Side-chain changes in a minibinder against an X8 domain

The binder covers a surface made largely of loops and a short strand on its target, an X8 domain-containing protein from seed plants. This surface mixes acidic and nonpolar side chains with exposed backbone, and the 94-residue minibinder lays its fourth and fifth helices across it. No binding measurements enter here; all structures and outcomes are predicted.

Target sequence: MLSSNGQFEEWCIADEQTPEAELQIALDWACGKGGADCRMIQENQPCYFPNTVKDHASFAFNSYYQKFKHKGATCYFSSAAIITDLDPSHHSCKFEYLP

Starting binder: QLFLFNLDDDDDDVFENLSFLEALKEPLKAEVDEIDDPKAKDLLKNFKKYVESLKEAEDSGDREKVRRTARNIKRIARFLVRFLIFLLAERARQ

Modelled complex:
Amino acid sequence: MLSSNGQFEEWCIADEQTPEAELQIALDWACGKGGADCRMIQENQPCYFPNTVKDHASFAFNSYYQKFKHKGATCYFSSAAIITDLDPSHHSCKFEYLP
Amino acid sequence: QLFLFNLDDDDDDVFENLSFLEALKEPLKAEVDEIDDPKAKDLLKNFKKYVESLKEAEDSGDREKVRRTARNIKRIARFLVRFLIFLLAERARQ
């Protein structure tokens, strides 16, 4: 009943200080072999805009992290990612949080 | 012990210090084991993996990666500590 931890939610997003080329490499890995669900960042999808590597990487990193965090995955991506407790969702783009 | 982490906001340099981070593992593990909460256990595992990543970044000589990794360690450590304090407060009412 009272074991709710909703106030302690975390997301994994791109570190904006990481060079774009490094973010692109990490994004490609996350969407490919990393197994993140990158459908939503494709053209005509809710998370396509802003069409930047940083914003797309943030979504892909979070999709990967939420999906696999209980199976040993971390928010690392070769130091291109950071943990945040501020919901990064914007407009029609929802960033999942999975307990 | 855990309250000591709330006294200094200007401590990014500390999270680049491997000796400090290794010393931090034991008290965090003790509290996580006592509370026995699945999310706290997962966060501790993530913290330990980030510390290993810092060792790799230090060995590579990439100072910017060291700084980025340390920032992430600080963030998850503060999140874990806040979460543990919350859980301890709930348990104290038992």
């Amino acid at each position: 009943m009272l074991s709710s931890n909703g106030q302690f939610e975390e997301w994994c997003i791109a570190d904006e200080q990481t060079p774009e080329a490094e973010l692109q490499i990490a994004l490609d890995w996350a969407c490919g072999k990393g197994g993140a669900d990158c459908r939503m960042i494709q053209e005509n999808q809710p998370c396509y805009f802003p069409n930047t590597v940083k914003d797309h990487a943030s979504f892909a990193f979070n999709s990967y992290y939420q999906k696999f965090k209980h199976k040993g995955a971390t928010c690392y991506f070769s130091s291109a990612a950071i943990i945040t407790d501020l919901d990064p969702s914007h407009h029609s783009c929802k960033f999942e949080y999975l307990p | 012990q855990l309250f000591l982490f709330n006294l200094d906001d200007d401590d990014d340099d500390v999270f680049e210090n491997l000796s400090f981070l290794e010393a931090l593992k034991e008290p965090l593990k003790a509290e996580v084991d006592e509370i026995d909460d699945p999310k706290a256990k997962d966060l501790l595992k993530n913290f330990k993996k980030y510390v290993e990543s810092l060792k790799e970044a230090e060995d590579s000589g990439d100072r910017e990666k060291v700084r980025r990794t340390a920032r992430n360690i600080k963030r998850i450590a503060r999140f874990l500590v806040r979460f543990l304090i919350f859980l301890l407060a709930e348990r104290a009412r038992q």

Each mutant is built on the best design so far and compared with it. Edited residues belong to the binder, and their contact partners to the target.

The first mutant is Y50L, in the fourth helix. Tyr50 rests against target Cys75 and Tyr76 and hydrogen-bonds to the Cys75 backbone. Owing to Y50L, the complex is predicted to strengthen, and the edit is kept. Leu50 retains only the Tyr76 contact, while binder Arg68 and Arg75 gain hydrogen bonds. A smaller nonpolar side chain may let the helices settle better.

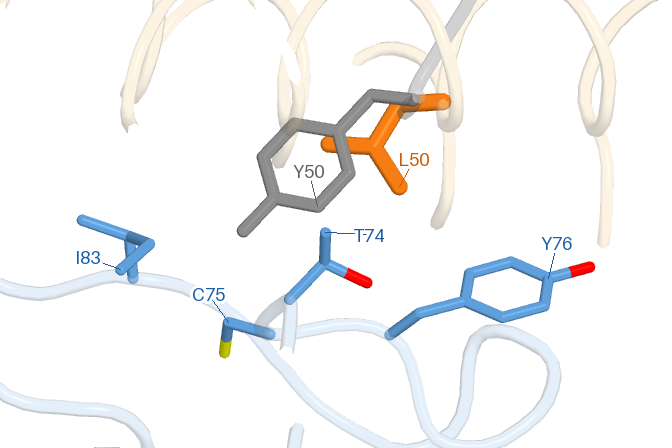
Y50L near target Cys75 and Tyr76, with the old side chain gray, the new one orange and target residues blue. Throughout, dashed lines are the polar contacts of just the one model drawn; the text follows the consensus of the predictions, so the two can differ.

Next come K39I and F83Y. Lys39, in the fourth helix, forms a salt bridge with target Glu10 and hydrogen-bonds to Tyr97 and the Phe8 backbone. Phe83, in the fifth, leans on Phe8. The change seems to hurt badly in the prediction. The binder shifts, with Ile39 touching target His70 and Tyr83 still against Phe8. Losing the lysine's polar bonds is a plausible cause, though neither edit is tested alone.

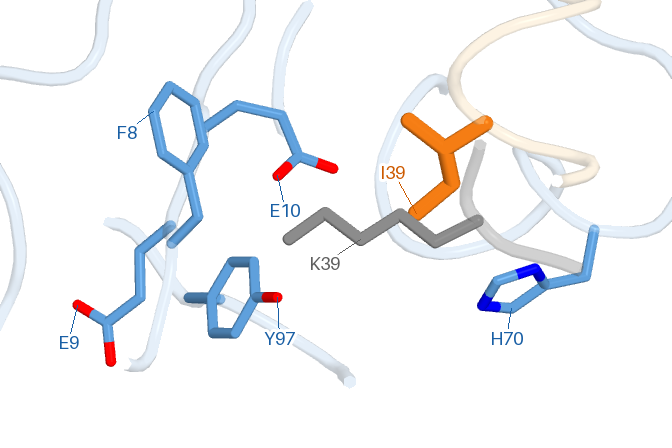
K39I with target Phe8, Glu10, His70 and Tyr97.

R75M, I76S, F83W and F86L all fall in the fifth helix. Arg75 touches target Ile82 and bonds to the Ile83 backbone, Ile76 meets Ile83, Phe83 meets Phe8, and Phe86 meets Gln7 and Phe8. Applied together, the edits yield a far looser predicted binder. Trp83 stays on Phe8, but Met75 and Ser76 only graze Ile83 and Leu86 loses steady contact. Thinner nonpolar packing probably contributes.

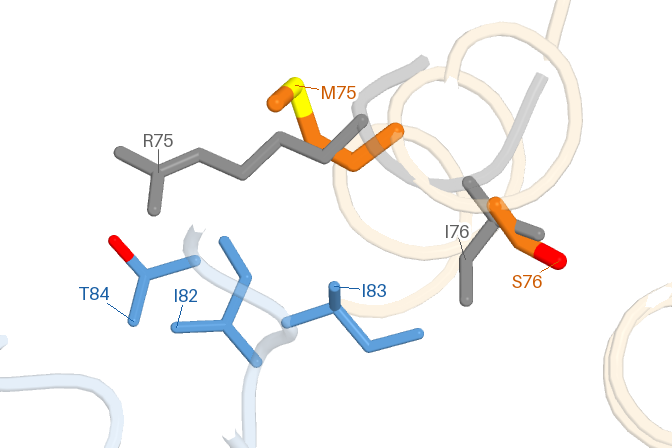
R75M and I76S beside target Ile82, Ile83 and Thr84.

Now consider K49Q and N72L. Lys49 lies against target Thr74. Asn72, in the fifth helix, touches Ile82 and hydrogen-bonds to the backbone of Cys75, Ala81 and Ile83. With these edits, predicted binding improves, and both are carried forward. Gln49 bonds to Thr74 and reaches Tyr76, while Leu72 nestles against Asp15, Ser79 and Ile82. Buried hydrogen bonds largely replace bonds to water, so trading them for nonpolar contact can pay, although the credit may belong to either edit.

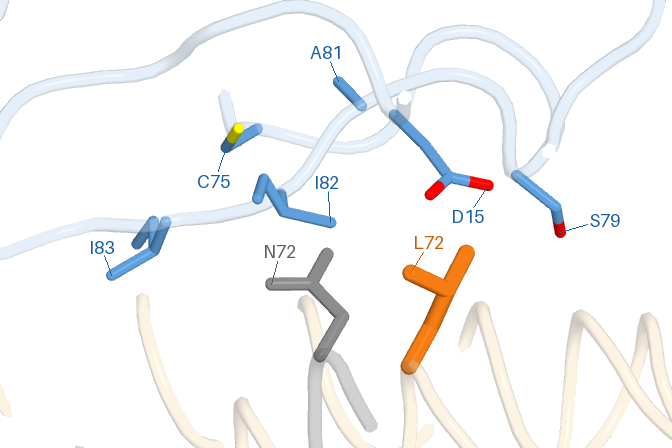
N72L among target Asp15, Cys75, Ser79, Ala81, Ile82 and Ile83.

Another mutant combines K65Y, R68Q, L72Q and R82V along the fifth helix. Lys65 brushes target Ser78 and Ser79, while Arg68 lies along Gln17, Thr18 and Pro19 and pairs with Glu22. Leu72 has the contacts just described, and Arg82 touches Phe8. This variant is predicted to be a far weaker binder, and no reliable placement emerges. Removing positive charges that face an acidic surface may be part of the reason.

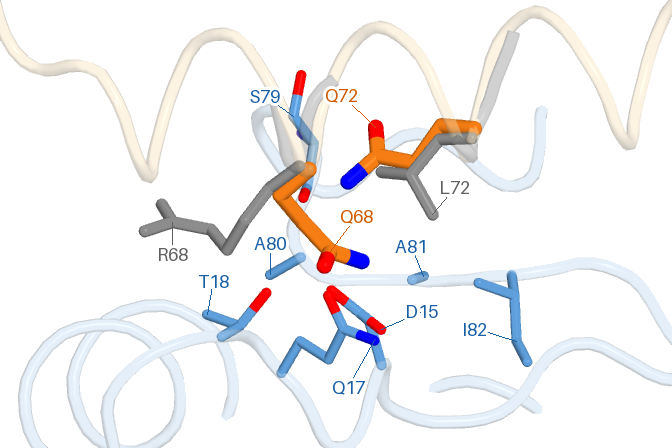
R68Q and L72Q laid onto the earlier design's pose, near target Asp15, Gln17, Thr18, Ser79 and Ile82.

K39M, L50E, L72F and F86T span both helices. They replace the lysine paired with target Glu10, the leucine on Tyr76 and Ser79, the leucine between Asp15, Ser79 and Ile82, and a phenylalanine on Phe8. The resulting binder is expected to bind much less avidly. Its position is too uncertain to read contacts from, but a lost salt bridge, a charge at a packing site and crowding at position 72 are all candidates.

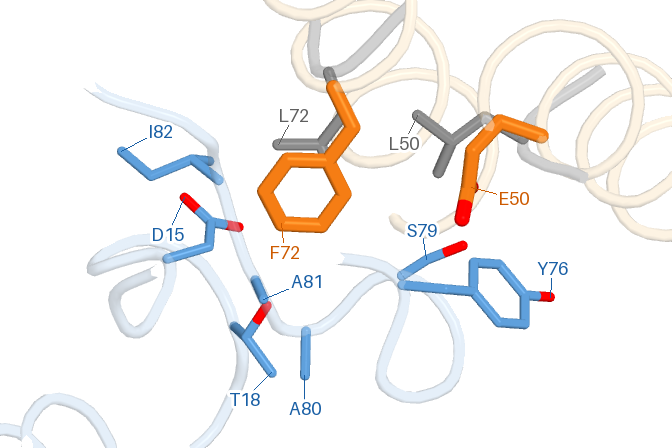
L72F and L50E laid onto the earlier design's pose, near target Asp15, Tyr76, Ser79 and Ile82.

Take K45Y with F83W. Lys45, in the fourth helix, bonds to the backbone of target Gly72 and touches Thr74, while Phe83 sits on Phe8. Owing to this pair, the modelled complex weakens greatly. Tyr45 finds no lasting partner, and binder Gln49 loses its bond to Thr74. Trp83 still meets Phe8, so the loosened hold around Thr74 may be responsible, though the larger ring could also fit poorly.

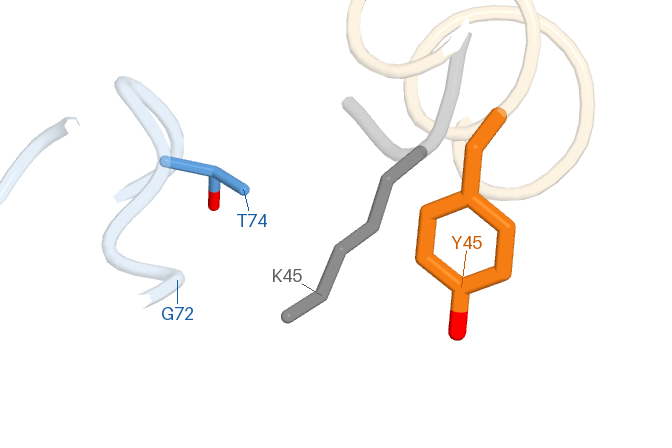
K45Y beside target Gly72 and Thr74.

The following mutant carries K39R, K45Q, F79Y and F83L. The lysines hold target Glu10 and Gly72, respectively. Phe79, in the fifth helix, lies among Phe8, Glu10, Ile83 and Asp85, and Phe83 adjoins Phe8. In the prediction, the change seems to hurt severely. No dependable arrangement is found, so the cause stays open. Even chemically modest substitutions can be disruptive in combination.

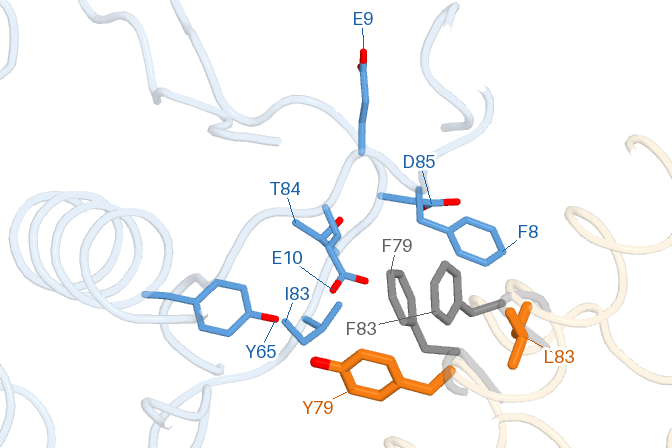
F79Y and F83L with target Phe8, Glu10, Ile83 and Asp85.

T69I alters a fifth-helix threonine that only skims target Ser79. Applied to this binder, it yields a predicted affinity about equal to that of the best design so far, and it is not kept. Ile69 sits more fully against Ser79, but a small polar partner probably offers little nonpolar surface to bury.

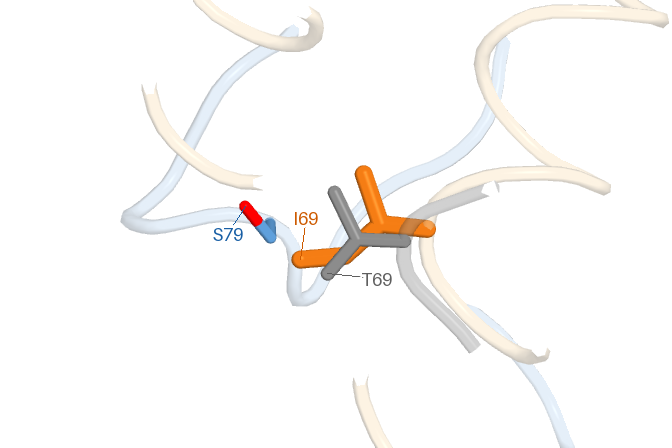
T69I next to target Ser79.

K45R returns to the lysine that touches target Thr74 and bonds to the Gly72 backbone. With K45R, computed binding holds steady, and the lysine stays. Arg45 preserves both interactions and also rests on Gly72. Either long, basic side chain appears able to reach this backbone carbonyl.

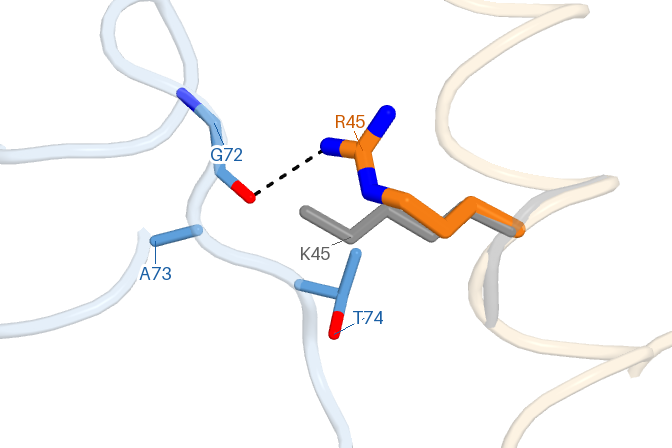
K45R with target Gly72, Ala73 and Thr74.

P27E, D42N, S53G and L80I arrive together. Pro27, in the third helix, and Leu80, in the fifth, have no consistent target contact. In the fourth, Asp42 grazes target Lys69 and Thr74, and Ser53 touches Tyr76 and bonds to Ser79. This variant is a stronger predicted binder and becomes the best design so far. Asn42 bonds to the Ala73 backbone, Gly53 hardly reaches Tyr76, and Glu27 and Ile80 remain out of contact. Binder Lys65 gains a salt bridge to target Glu22. An amide can donate a hydrogen bond where a carboxylate cannot, which may help, but no edit is isolated.

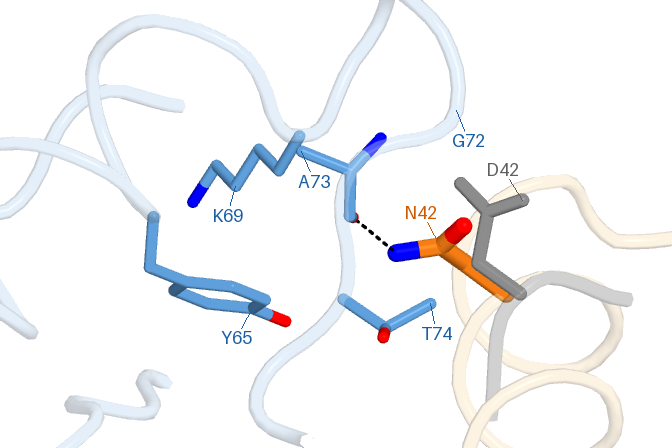
D42N near target Lys69, Ala73 and Thr74.

L24I changes a third-helix leucine with no regular partner on the target. The binder with L24I should bind about as avidly as the best design so far, and the edit is dropped. Ile24 also stays clear of the target, as fits a mild swap outside the interface.

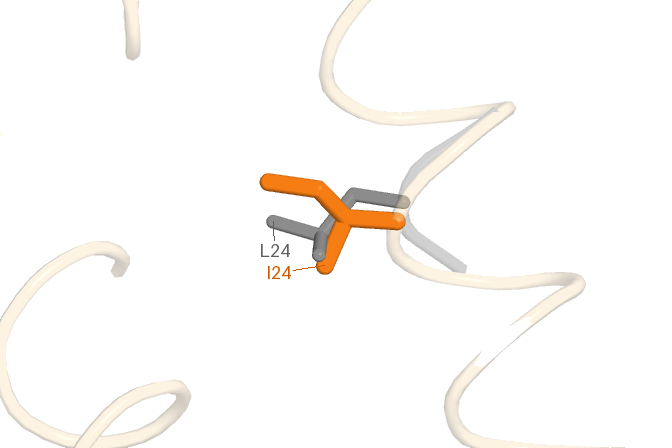
L24I, with no target residue near enough to be drawn.

Now come L72V and R75H. Leu72 currently touches target Asp15 and Ser79, and Arg75 lies on Ile82. After these edits, the predicted complex stays about as stable as before, and neither is adopted. Val72 contacts Ile82 instead, while His75 keeps Ile82 and bonds to the Ile83 backbone. The gains may simply offset the losses.

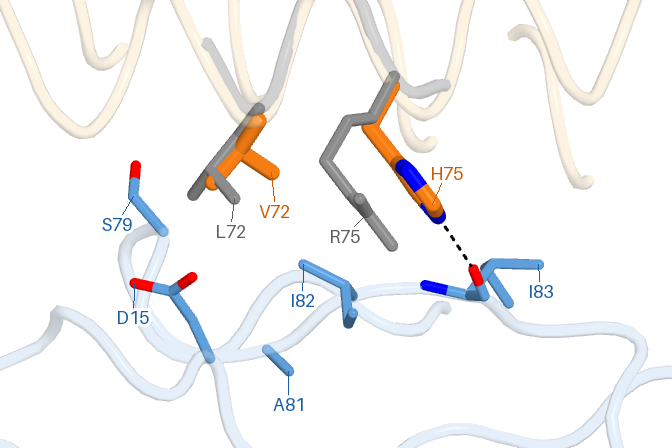
L72V and R75H with target Asp15, Ser79, Ile82 and Ile83.

R82K replaces an arginine that touches target Phe8 and forms a salt bridge with Asp85. The change seems to do essentially nothing to predicted binding and is set aside. Lys82 makes the same contacts, suggesting that positive charge on a long chain is enough.

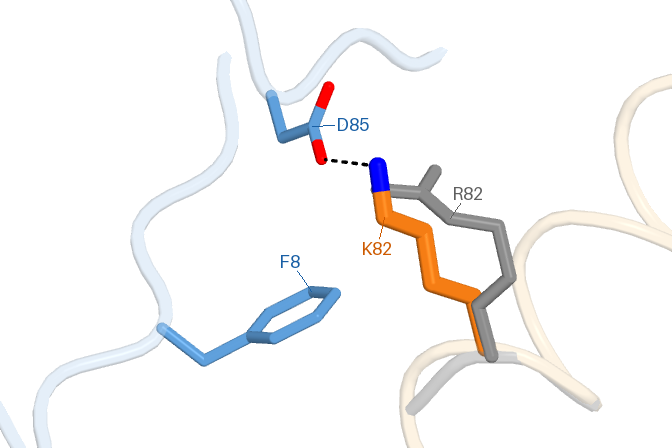
R82K between target Phe8 and Asp85.

Q49L and L50V alter neighbors. Gln49 bonds to target Thr74 and touches it and Tyr76, while Leu50 meets Tyr76 and Ser79. Applied to this binder, they yield roughly equivalent predicted binding and are not retained. Leu49 still covers Thr74 and Tyr76, and Val50 keeps Tyr76. The glutamine's hydrogen bond appears dispensable when packing persists.

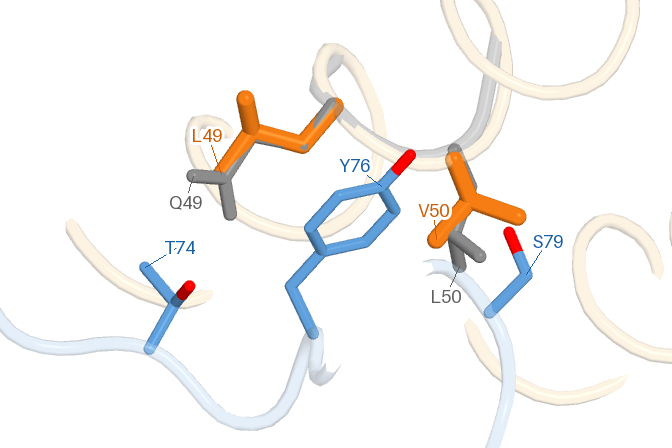
Q49L and L50V against target Thr74, Tyr76 and Ser79.

N42M and L50F replace the asparagine bonded to the target's Ala73 backbone and the leucine on Tyr76 and Ser79. With this pair, predicted binding weakens, and both are discarded. The binder docks differently, with Met42 against Phe8, Glu10 and Ile83 through Asp85, and Phe50 against Ser79 and Ile82. The lost bond or the bulkier ring may disfavor the earlier arrangement.

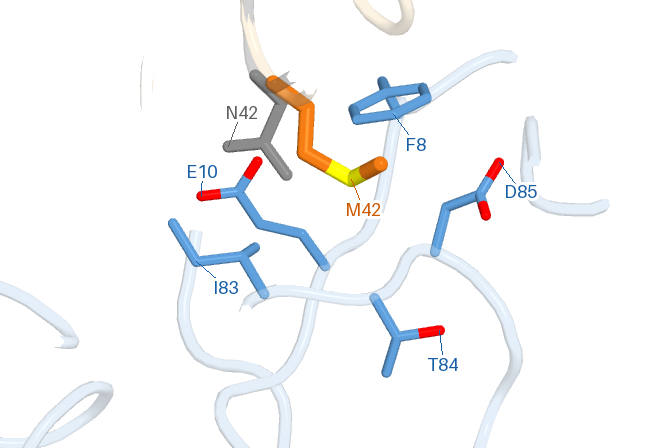
N42M, with the old binder laid onto the new pose, near target Phe8, Glu10, Ile83, Thr84 and Asp85.

The best design overall carries P27E, D42N, K49Q, Y50L, S53G, N72L and L80I. It is predicted to bind far better than the start, with a confidently modelled interface.

Final binder: QLFLFNLDDDDDDVFENLSFLEALKEELKAEVDEIDDPKAKNLLKNFKQLVEGLKEAEDSGDREKVRRTARLIKRIARFIVRFLIFLLAERARQ

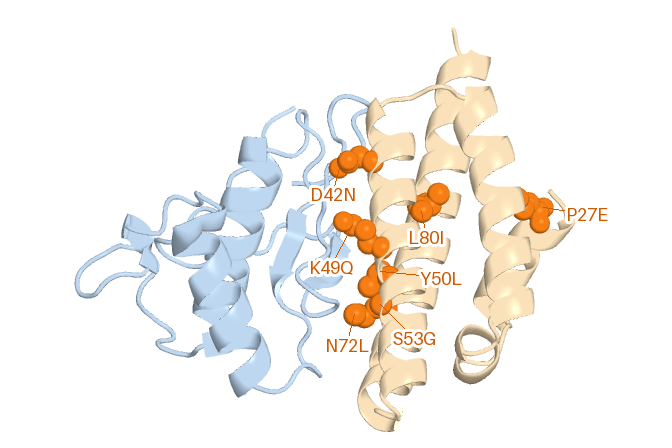
The whole final complex, with the target pale blue, the binder pale orange and side chains that differ from the start as orange spheres.

The predictions favor positive binder residues facing the target's acids: Lys39 at Glu10, Lys65 and Arg68 at Glu22, and arginine or lysine at position 82 for Asp85. They favor binder Phe79, Phe83 and Phe86 around target Phe8, and modest aliphatic side chains, leucine or valine, at positions 50 and 72. The target's backbone at Gly72 and Ala73 suits hydrogen-bond donors, namely lysine or arginine at binder position 45 and asparagine at 42. Positions 49 and 75 tolerate some variety while contact with target Thr74 and Ile82 persists.

The predictions discourage stripping those positive charges, putting aromatic rings at binder positions 45, 50 or 72, and replacing Lys39 or Phe83. Every mutant altering either of those two residues fares far worse, but each carries other edits, so most of these cautions remain inferences.